# Engineering a nanobody against the Ras-binding domain of PI3K-C2γ

The target is the Ras-binding domain of mouse phosphatidylinositol 3-kinase C2 domain-containing subunit gamma, a lipid kinase.

Target sequence: DTKFRVKISIDNSAQLLLLMPHANYLVKDLIAEILLLCANEPLSPKEYLLSVCGSEEFLQMDHSLGSHKIFQKNKSVIQLHLQKNRD

Starting nanobody: DVQLVESGGGLVQAGGSLRLSCAASGFTSNTLASYWGRQAPGKGREWVSGISSRTGLIAYASSVKGRFTISRDNAKNTLYLQMNNLKPEDTALYYCAKIELPGGKGHNYWGQGTQVTVSS

Co-folded model of the target and the binder:
Amino acid sequence: DTKFRVKISIDNSAQLLLLMPHANYLVKDLIAEILLLCANEPLSPKEYLLSVCGSEEFLQMDHSLGSHKIFQKNKSVIQLHLQKNRD
Amino acid sequence: DVQLVESGGGLVQAGGSLRLSCAASGFTSNTLASYWGRQAPGKGREWVSGISSRTGLIAYASSVKGRFTISRDNAKNTLYLQMNNLKPEDTALYYCAKIELPGGKGHNYWGQGTQVTVSS
């Protein structure tokens, strides 16, 4: 069971979160868990995106964390940014 | 009715440890998440650590990384926060909270808090 070390920065917040999600989490499900833990209310994860800090890469909502290259070759803390989807 | 009661706070020297407990009673809905927050004098509330009831996912504020550990005992309906290597900036009123889903909408419940004071 593979877990990743992840640091999340959030739009309009000085708060940084550290968590260890399972590799098999879908991106949309991880977003839902972050919103639950931080926003104190259920919000729609489709209104949000996770991007990779420093690369402009966005994680694919219906794909697992482990299916993304950043997670397959990286053994350090992976830095992501949670932001509203501005389409 | 619904009650969250924190305990385990106190006065401790920097570098010391404390273990906080939060006993929950009277809850009749599914808990979505539980978390610890803190509030220092004259400052806003700060989220510290939380755990998802659905997945067990644990998250920490980066300010407590490697020093604090959240856990829970479902049989005792109790949430814990193990605090190690305490610093003066950890001085705060620590409170636990539960997010419940009564009637399909989330609702936040809070305890009254337990004081932690870290002397330099």

The site on the target combines a hydrophobic strand, Leu17 to Leu19, with a helix bearing Glu33, Leu36 and Leu37, and the loop from Ala39 to Leu43. Initially, the nanobody's framework lies along the strand, CDR2 meets Glu33, and CDR1 and CDR3 flank Leu36. Numbering runs sequentially along each chain, without an antibody scheme.

Every structure and every effect on binding described here is computed, not measured. Each round mutates the best nanobody so far, called the template.

## Round 1

The first variant is Leu32→Tyr + Ile58→Thr + Leu101→Glu. In the template, CDR1's Leu32 rests against target Leu36, CDR2's Ile58 grazes target Leu18, Leu19 and Met20, and CDR3's Leu101 has no steady partner.

The variant is inferior by the score and is discarded. The model cannot place it reliably. Disturbed hydrophobic packing may be responsible, but the three effects cannot be separated.

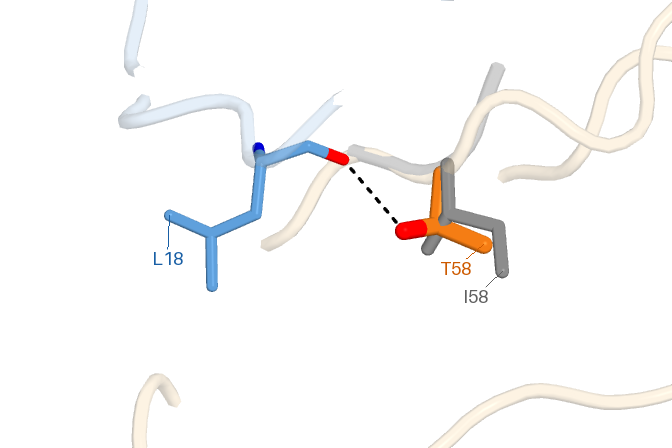
Ile58→Thr near target Leu18, with the template overlaid on the new pose; the old side chain is gray, the new one orange and the target blue. In every panel, a dashed line is a polar contact in that particular model; the text follows the consensus of the predictions, so the two can differ.

## Round 2

Ser52→Ile + Gly106→Ile replaces a CDR2 serine that hydrogen-bonds to target Glu33 and a CDR3 glycine that brushes target Pro42.

By the model, this pair is far less likely to bind, and the template stays. No dependable pose emerges, so the contacts cannot explain the loss.

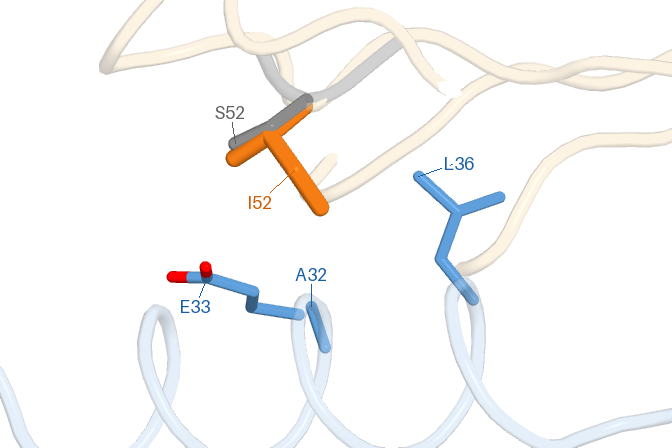
Ser52→Ile, overlaid on the new pose, with target Ala32, Glu33 and Leu36.

## Round 3

Next comes Thr31→Ser + Leu57→Thr + Asn108→Ser. CDR2's Leu57 lies against target Leu19, Pro21 and Glu33. CDR1's Thr31 makes no lasting contact, and CDR3's Asn108 just reaches target Asn40.

The score rates the variant far inferior, and it is dropped. Its placement is uncertain, but a short, polar threonine plausibly covers the hydrophobic patch less well than leucine.

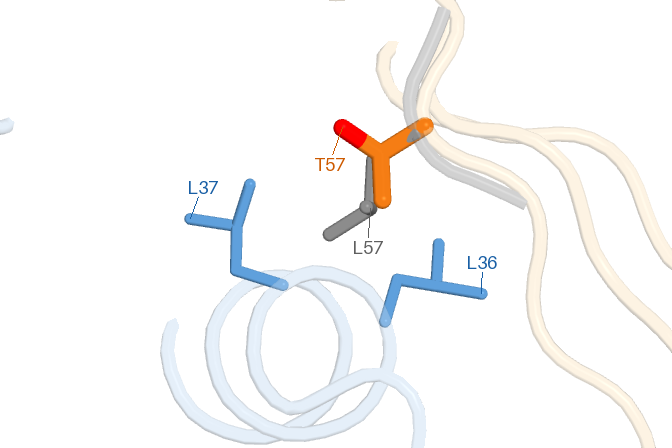
Leu57→Thr in overlay, beside target Leu36 and Leu37.

## Round 4

Ser52→His + Leu57→Ala + Asn108→Ser alters the serine bonded to target Glu33, the leucine covering target Leu19 and Pro21, and the asparagine near target Asn40.

Binding is much less likely by the model, so the starting design remains the template. No convincing complex forms. Changing two CDR2 contacts together may cost this loop its fit.

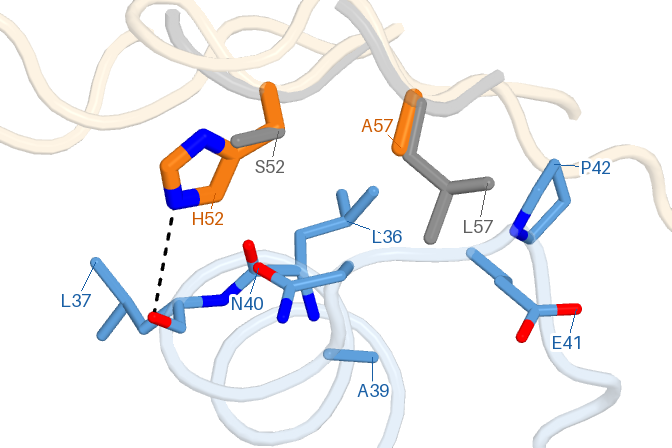
Leu57→Ala and Ser52→His in overlay, with target Leu36, Leu37 and Ala39 to Pro42.

## Round 5

His107→Arg + Asn108→Arg changes adjacent CDR3 residues. The histidine has no steady contact, while the asparagine skims target Asn40.

This design is superior by the score and becomes the template. Arg108 hydrogen-bonds to the backbone of target Ala39 and leans on Asn40, and framework Trp47 gains contact with target Cys38. Arginine's length probably lets it reach a backbone carbonyl that asparagine cannot. Arg107 finds no regular partner, although an indirect contribution is possible.

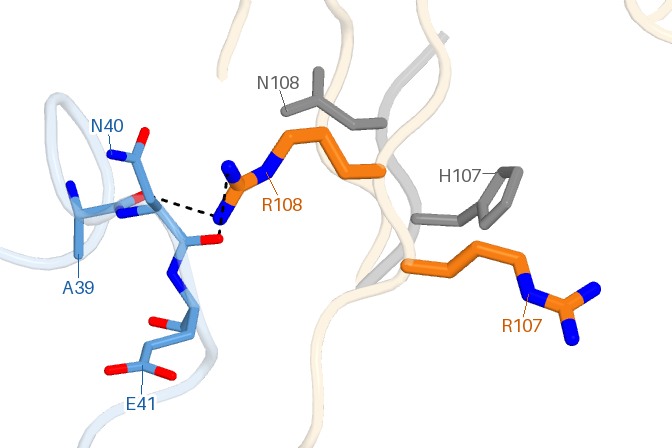
Asn108→Arg and His107→Arg with target Ala39, Asn40 and Glu41.

## Round 6

The mutations are Ala59→Glu + Gly106→Ile + Arg108→Tyr. CDR2's Ala59 sits against target Leu19, Gly106 grazes target Pro42, and Arg108 holds the target loop at Ala39 and Asn40.

Far inferior by the score, the variant is set aside. It has no reliable pose. A charge beside a hydrophobic strand and loss of the arginine's hydrogen bond are both plausible causes.

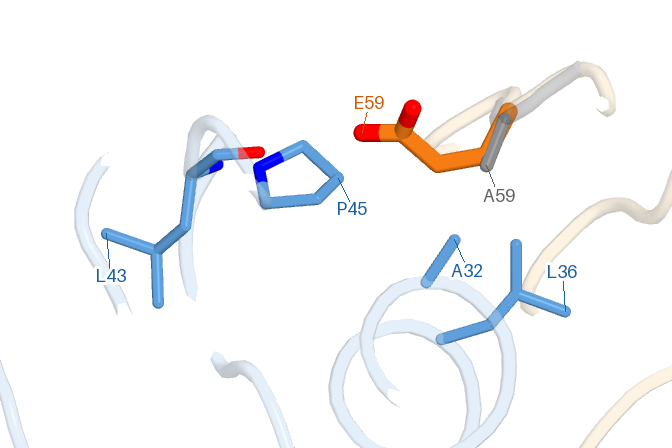
Ala59→Glu in overlay, with target Ala32, Leu36, Leu43 and Pro45.

## Round 7

Ser52→Ile + Ile99→Val removes the hydroxyl bonded to target Glu33 and shortens a CDR3 side chain resting on target Leu36.

The model finds this variant more likely to bind, and both mutations are carried forward. Ile52 nestles against target Glu33, Leu36 and Leu37, whereas Val99 retains only a glancing contact with Leu36. Broader nonpolar contact with the helix seems to outweigh one hydrogen bond. Ile52 also appears in the unsuccessful pair of round 2, so its value may depend on the surrounding sequence.

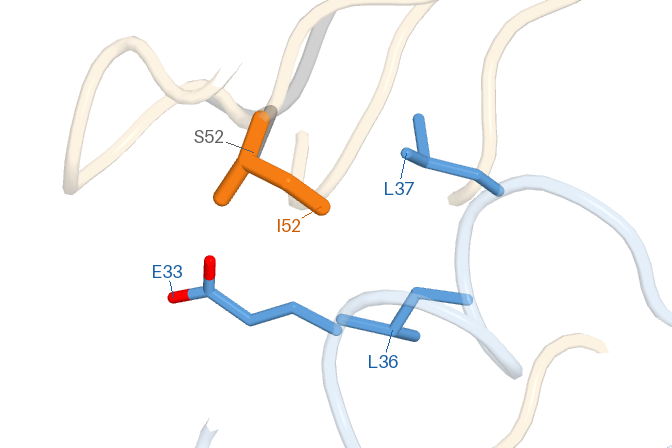
Ser52→Ile with target Glu33, Leu36 and Leu37.

## Round 8

Leu32→Val + Ile52→Lys changes two residues that touch target Leu36; Ile52 also meets target Glu33 and Leu37.

The result is far inferior by the score and is not kept. The model settles on no clear pose. Although lysine could in principle pair with Glu33, its charge may suit the neighboring leucines poorly, and valine may be too short at position 32.

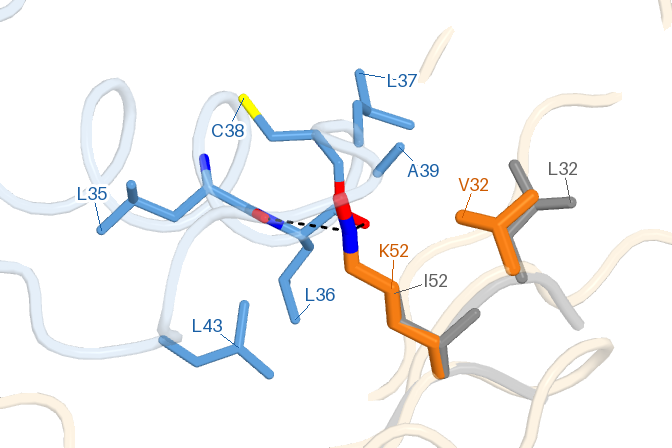
Ile52→Lys and Leu32→Val in overlay, with target Leu35 to Ala39 and Leu43.

## Round 9

Asn30→Gly + Gly103→Arg alters positions in CDR1 and CDR3, neither in steady contact with the target.

The score is essentially unchanged, and the template stands. Neither new residue engages the target. Elsewhere, Leu57 gains contact with target Tyr25, Ser62 loses its packing against target Leu16, and Arg108 trades a hydrogen bond to target Ala39 for one to Asn40. These shifts appear to cancel.

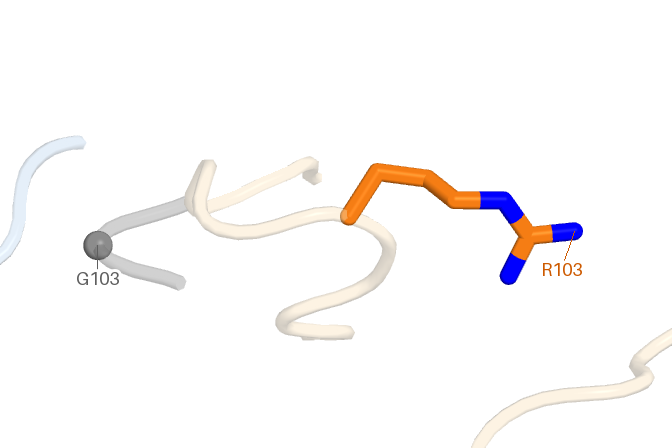
Gly103→Arg in overlay, with no target residue near enough to draw.

## Round 10

Leu57→Trp + Val99→Leu + Gly103→Arg enlarges three residues. Leu57 covers target Leu19 and Pro21, Val99 brushes target Leu36, and Gly103 has no stable partner.

By the model, the variant is far less likely to bind, and it is rejected. Its pose is doubtful. Since Arg103 is tolerated in round 9, crowding by Trp57 or Leu99 is the likelier explanation.

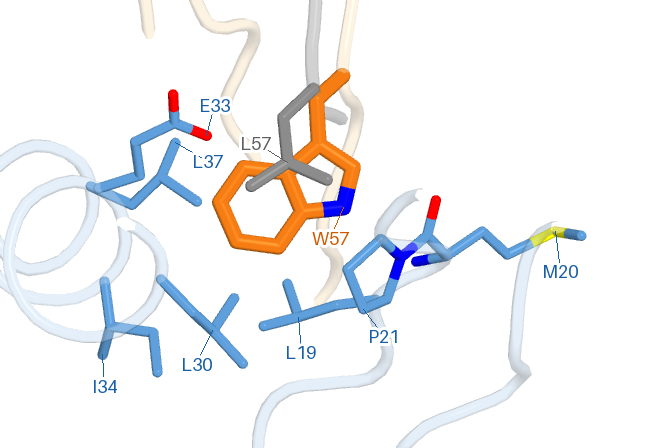
Leu57→Trp with target residues including Leu19, Pro21, Glu33 and Leu37.

## Round 11

In Asn30→Gly + Gly106→Ile, neither original residue touches the target consistently in the current template.

The variant is about as likely to bind, by the model, so it is not adopted. Ile106 reaches target Leu43 and Arg108 adds a hydrogen bond to the backbone of target Leu35, but Ser62 no longer packs against target Leu16. That loss may offset the gains.

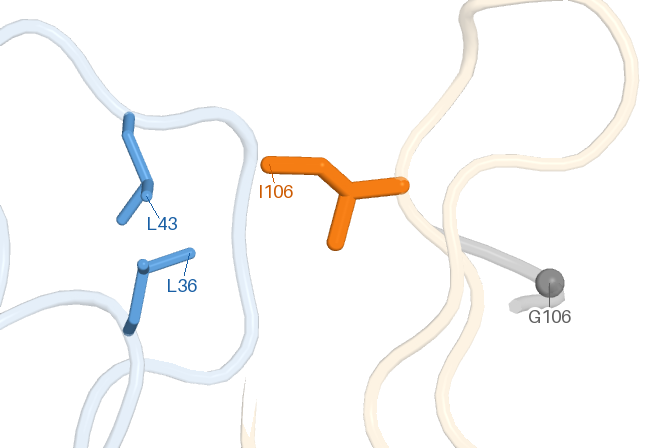
Gly106→Ile in overlay, with target Leu36 and Leu43.

## Round 12

Leu32→Glu + Leu57→Thr + Arg108→Asp touches all three CDRs. Leu32 contacts target Leu36, Leu57 contacts target Leu19 and Pro21, and Arg108 bonds to the target backbone at Leu36 and Ala39.

The score marks this design as far inferior, leaving the template in place. No pose is trustworthy, and each mutation could contribute: two make hydrophobic contacts polar, and aspartate cannot donate hydrogen bonds to carbonyls.

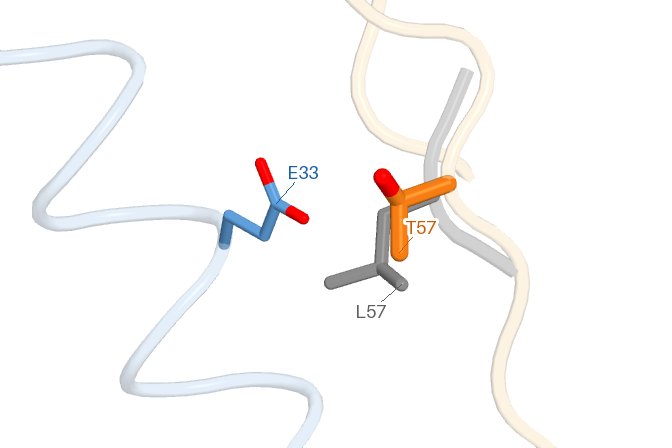
Leu57→Thr in overlay, with target Glu33.

## Round 13

The variant is Ile51→Phe + Ile52→Tyr + Arg108→Met. CDR2's Ile51 grazes target Leu37, Ile52 lies on the target helix, and Arg108 bonds to the target backbone.

Binding becomes far less likely by the model, and the mutations are abandoned. The complex is poorly defined. Two aromatic rings may overfill the space beside the helix, while methionine lacks arginine's hydrogen-bond donors.

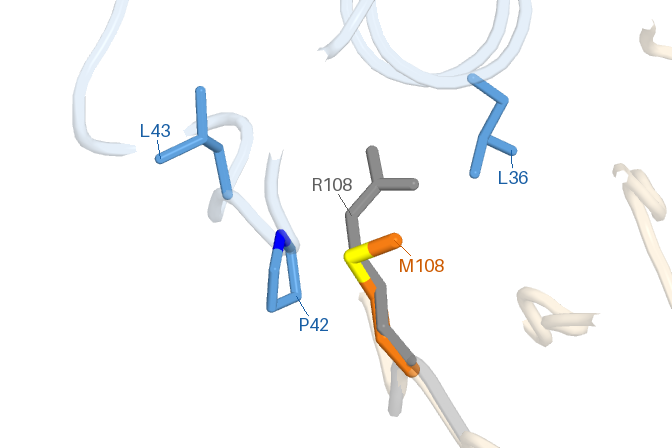
Arg108→Met in overlay, with target Leu36, Pro42 and Leu43.

## Round 14

Glu100→Met + Lys105→Arg + Gly106→Ile lies wholly within CDR3. Of the original residues, Lys105 lightly touches target Pro42, and the others have no steady contact.

The variant is slightly superior by the score and becomes the template. Ile106 meets target Leu43 and Arg108 gains a bond to the backbone of target Leu35, while Met100 and Arg105 make no lasting contact. The same gains leave the score level in round 11, but here Ser62 keeps its packing, which may explain the small difference.

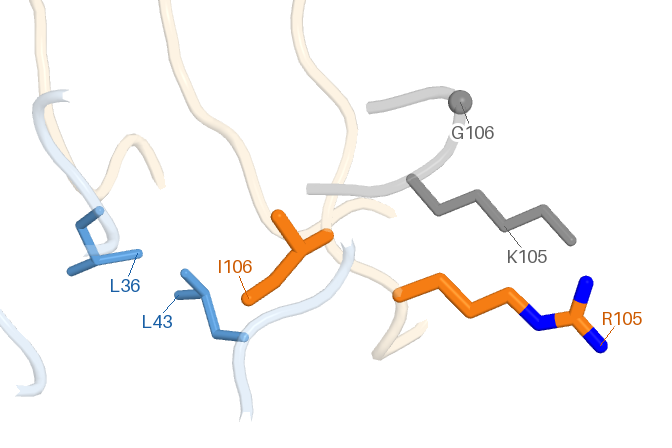
Gly106→Ile and Lys105→Arg in overlay, with target Leu36 and Leu43.

## The resulting design

The round 14 design is the best overall, far superior to the start by the score. It carries Ser52→Ile + Ile99→Val + Glu100→Met + Lys105→Arg + Gly106→Ile + His107→Arg + Asn108→Arg, and its interface is confidently predicted.

Final sequence: DVQLVESGGGLVQAGGSLRLSCAASGFTSNTLASYWGRQAPGKGREWVSGIISRTGLIAYASSVKGRFTISRDNAKNTLYLQMNNLKPEDTALYYCAKVMLPGGRIRRYWGQGTQVTVSS

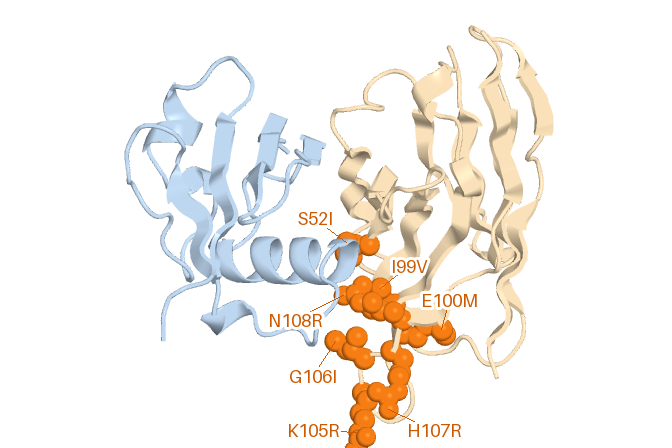
The final complex, with the target pale blue, the nanobody pale orange and side chains that differ from the start as orange spheres.

## What this target wants from a binder

The predictions favor hydrophobic cover for the target helix, with binder Leu32, Ala33 and Ile52 around target Leu36, and binder Trp47 and Ile52 against target Leu37. Binder Leu57 covers target Leu19 and Pro21, while Ile106 adds contact with target Leu43.

Polar contacts complete the modelled interface. Framework Tyr60 and Ser62 pair backbone to backbone with target Leu18 and Leu16. Target Glu33 takes a salt bridge from binder Arg54 and a hydrogen bond from Thr55. At binder position 108, the predictions favor arginine, a long donor that reaches the target backbone at Leu35, Leu36 and Ala39.

They disfavor variants that replace binder Leu32, Leu57 or Arg108, put a charged or aromatic residue at 52, or place an acid at 59. Because mutations are always tested together, these preferences are inferences, and context matters: the two isoleucines that fare poorly in round 2 both belong to the best design.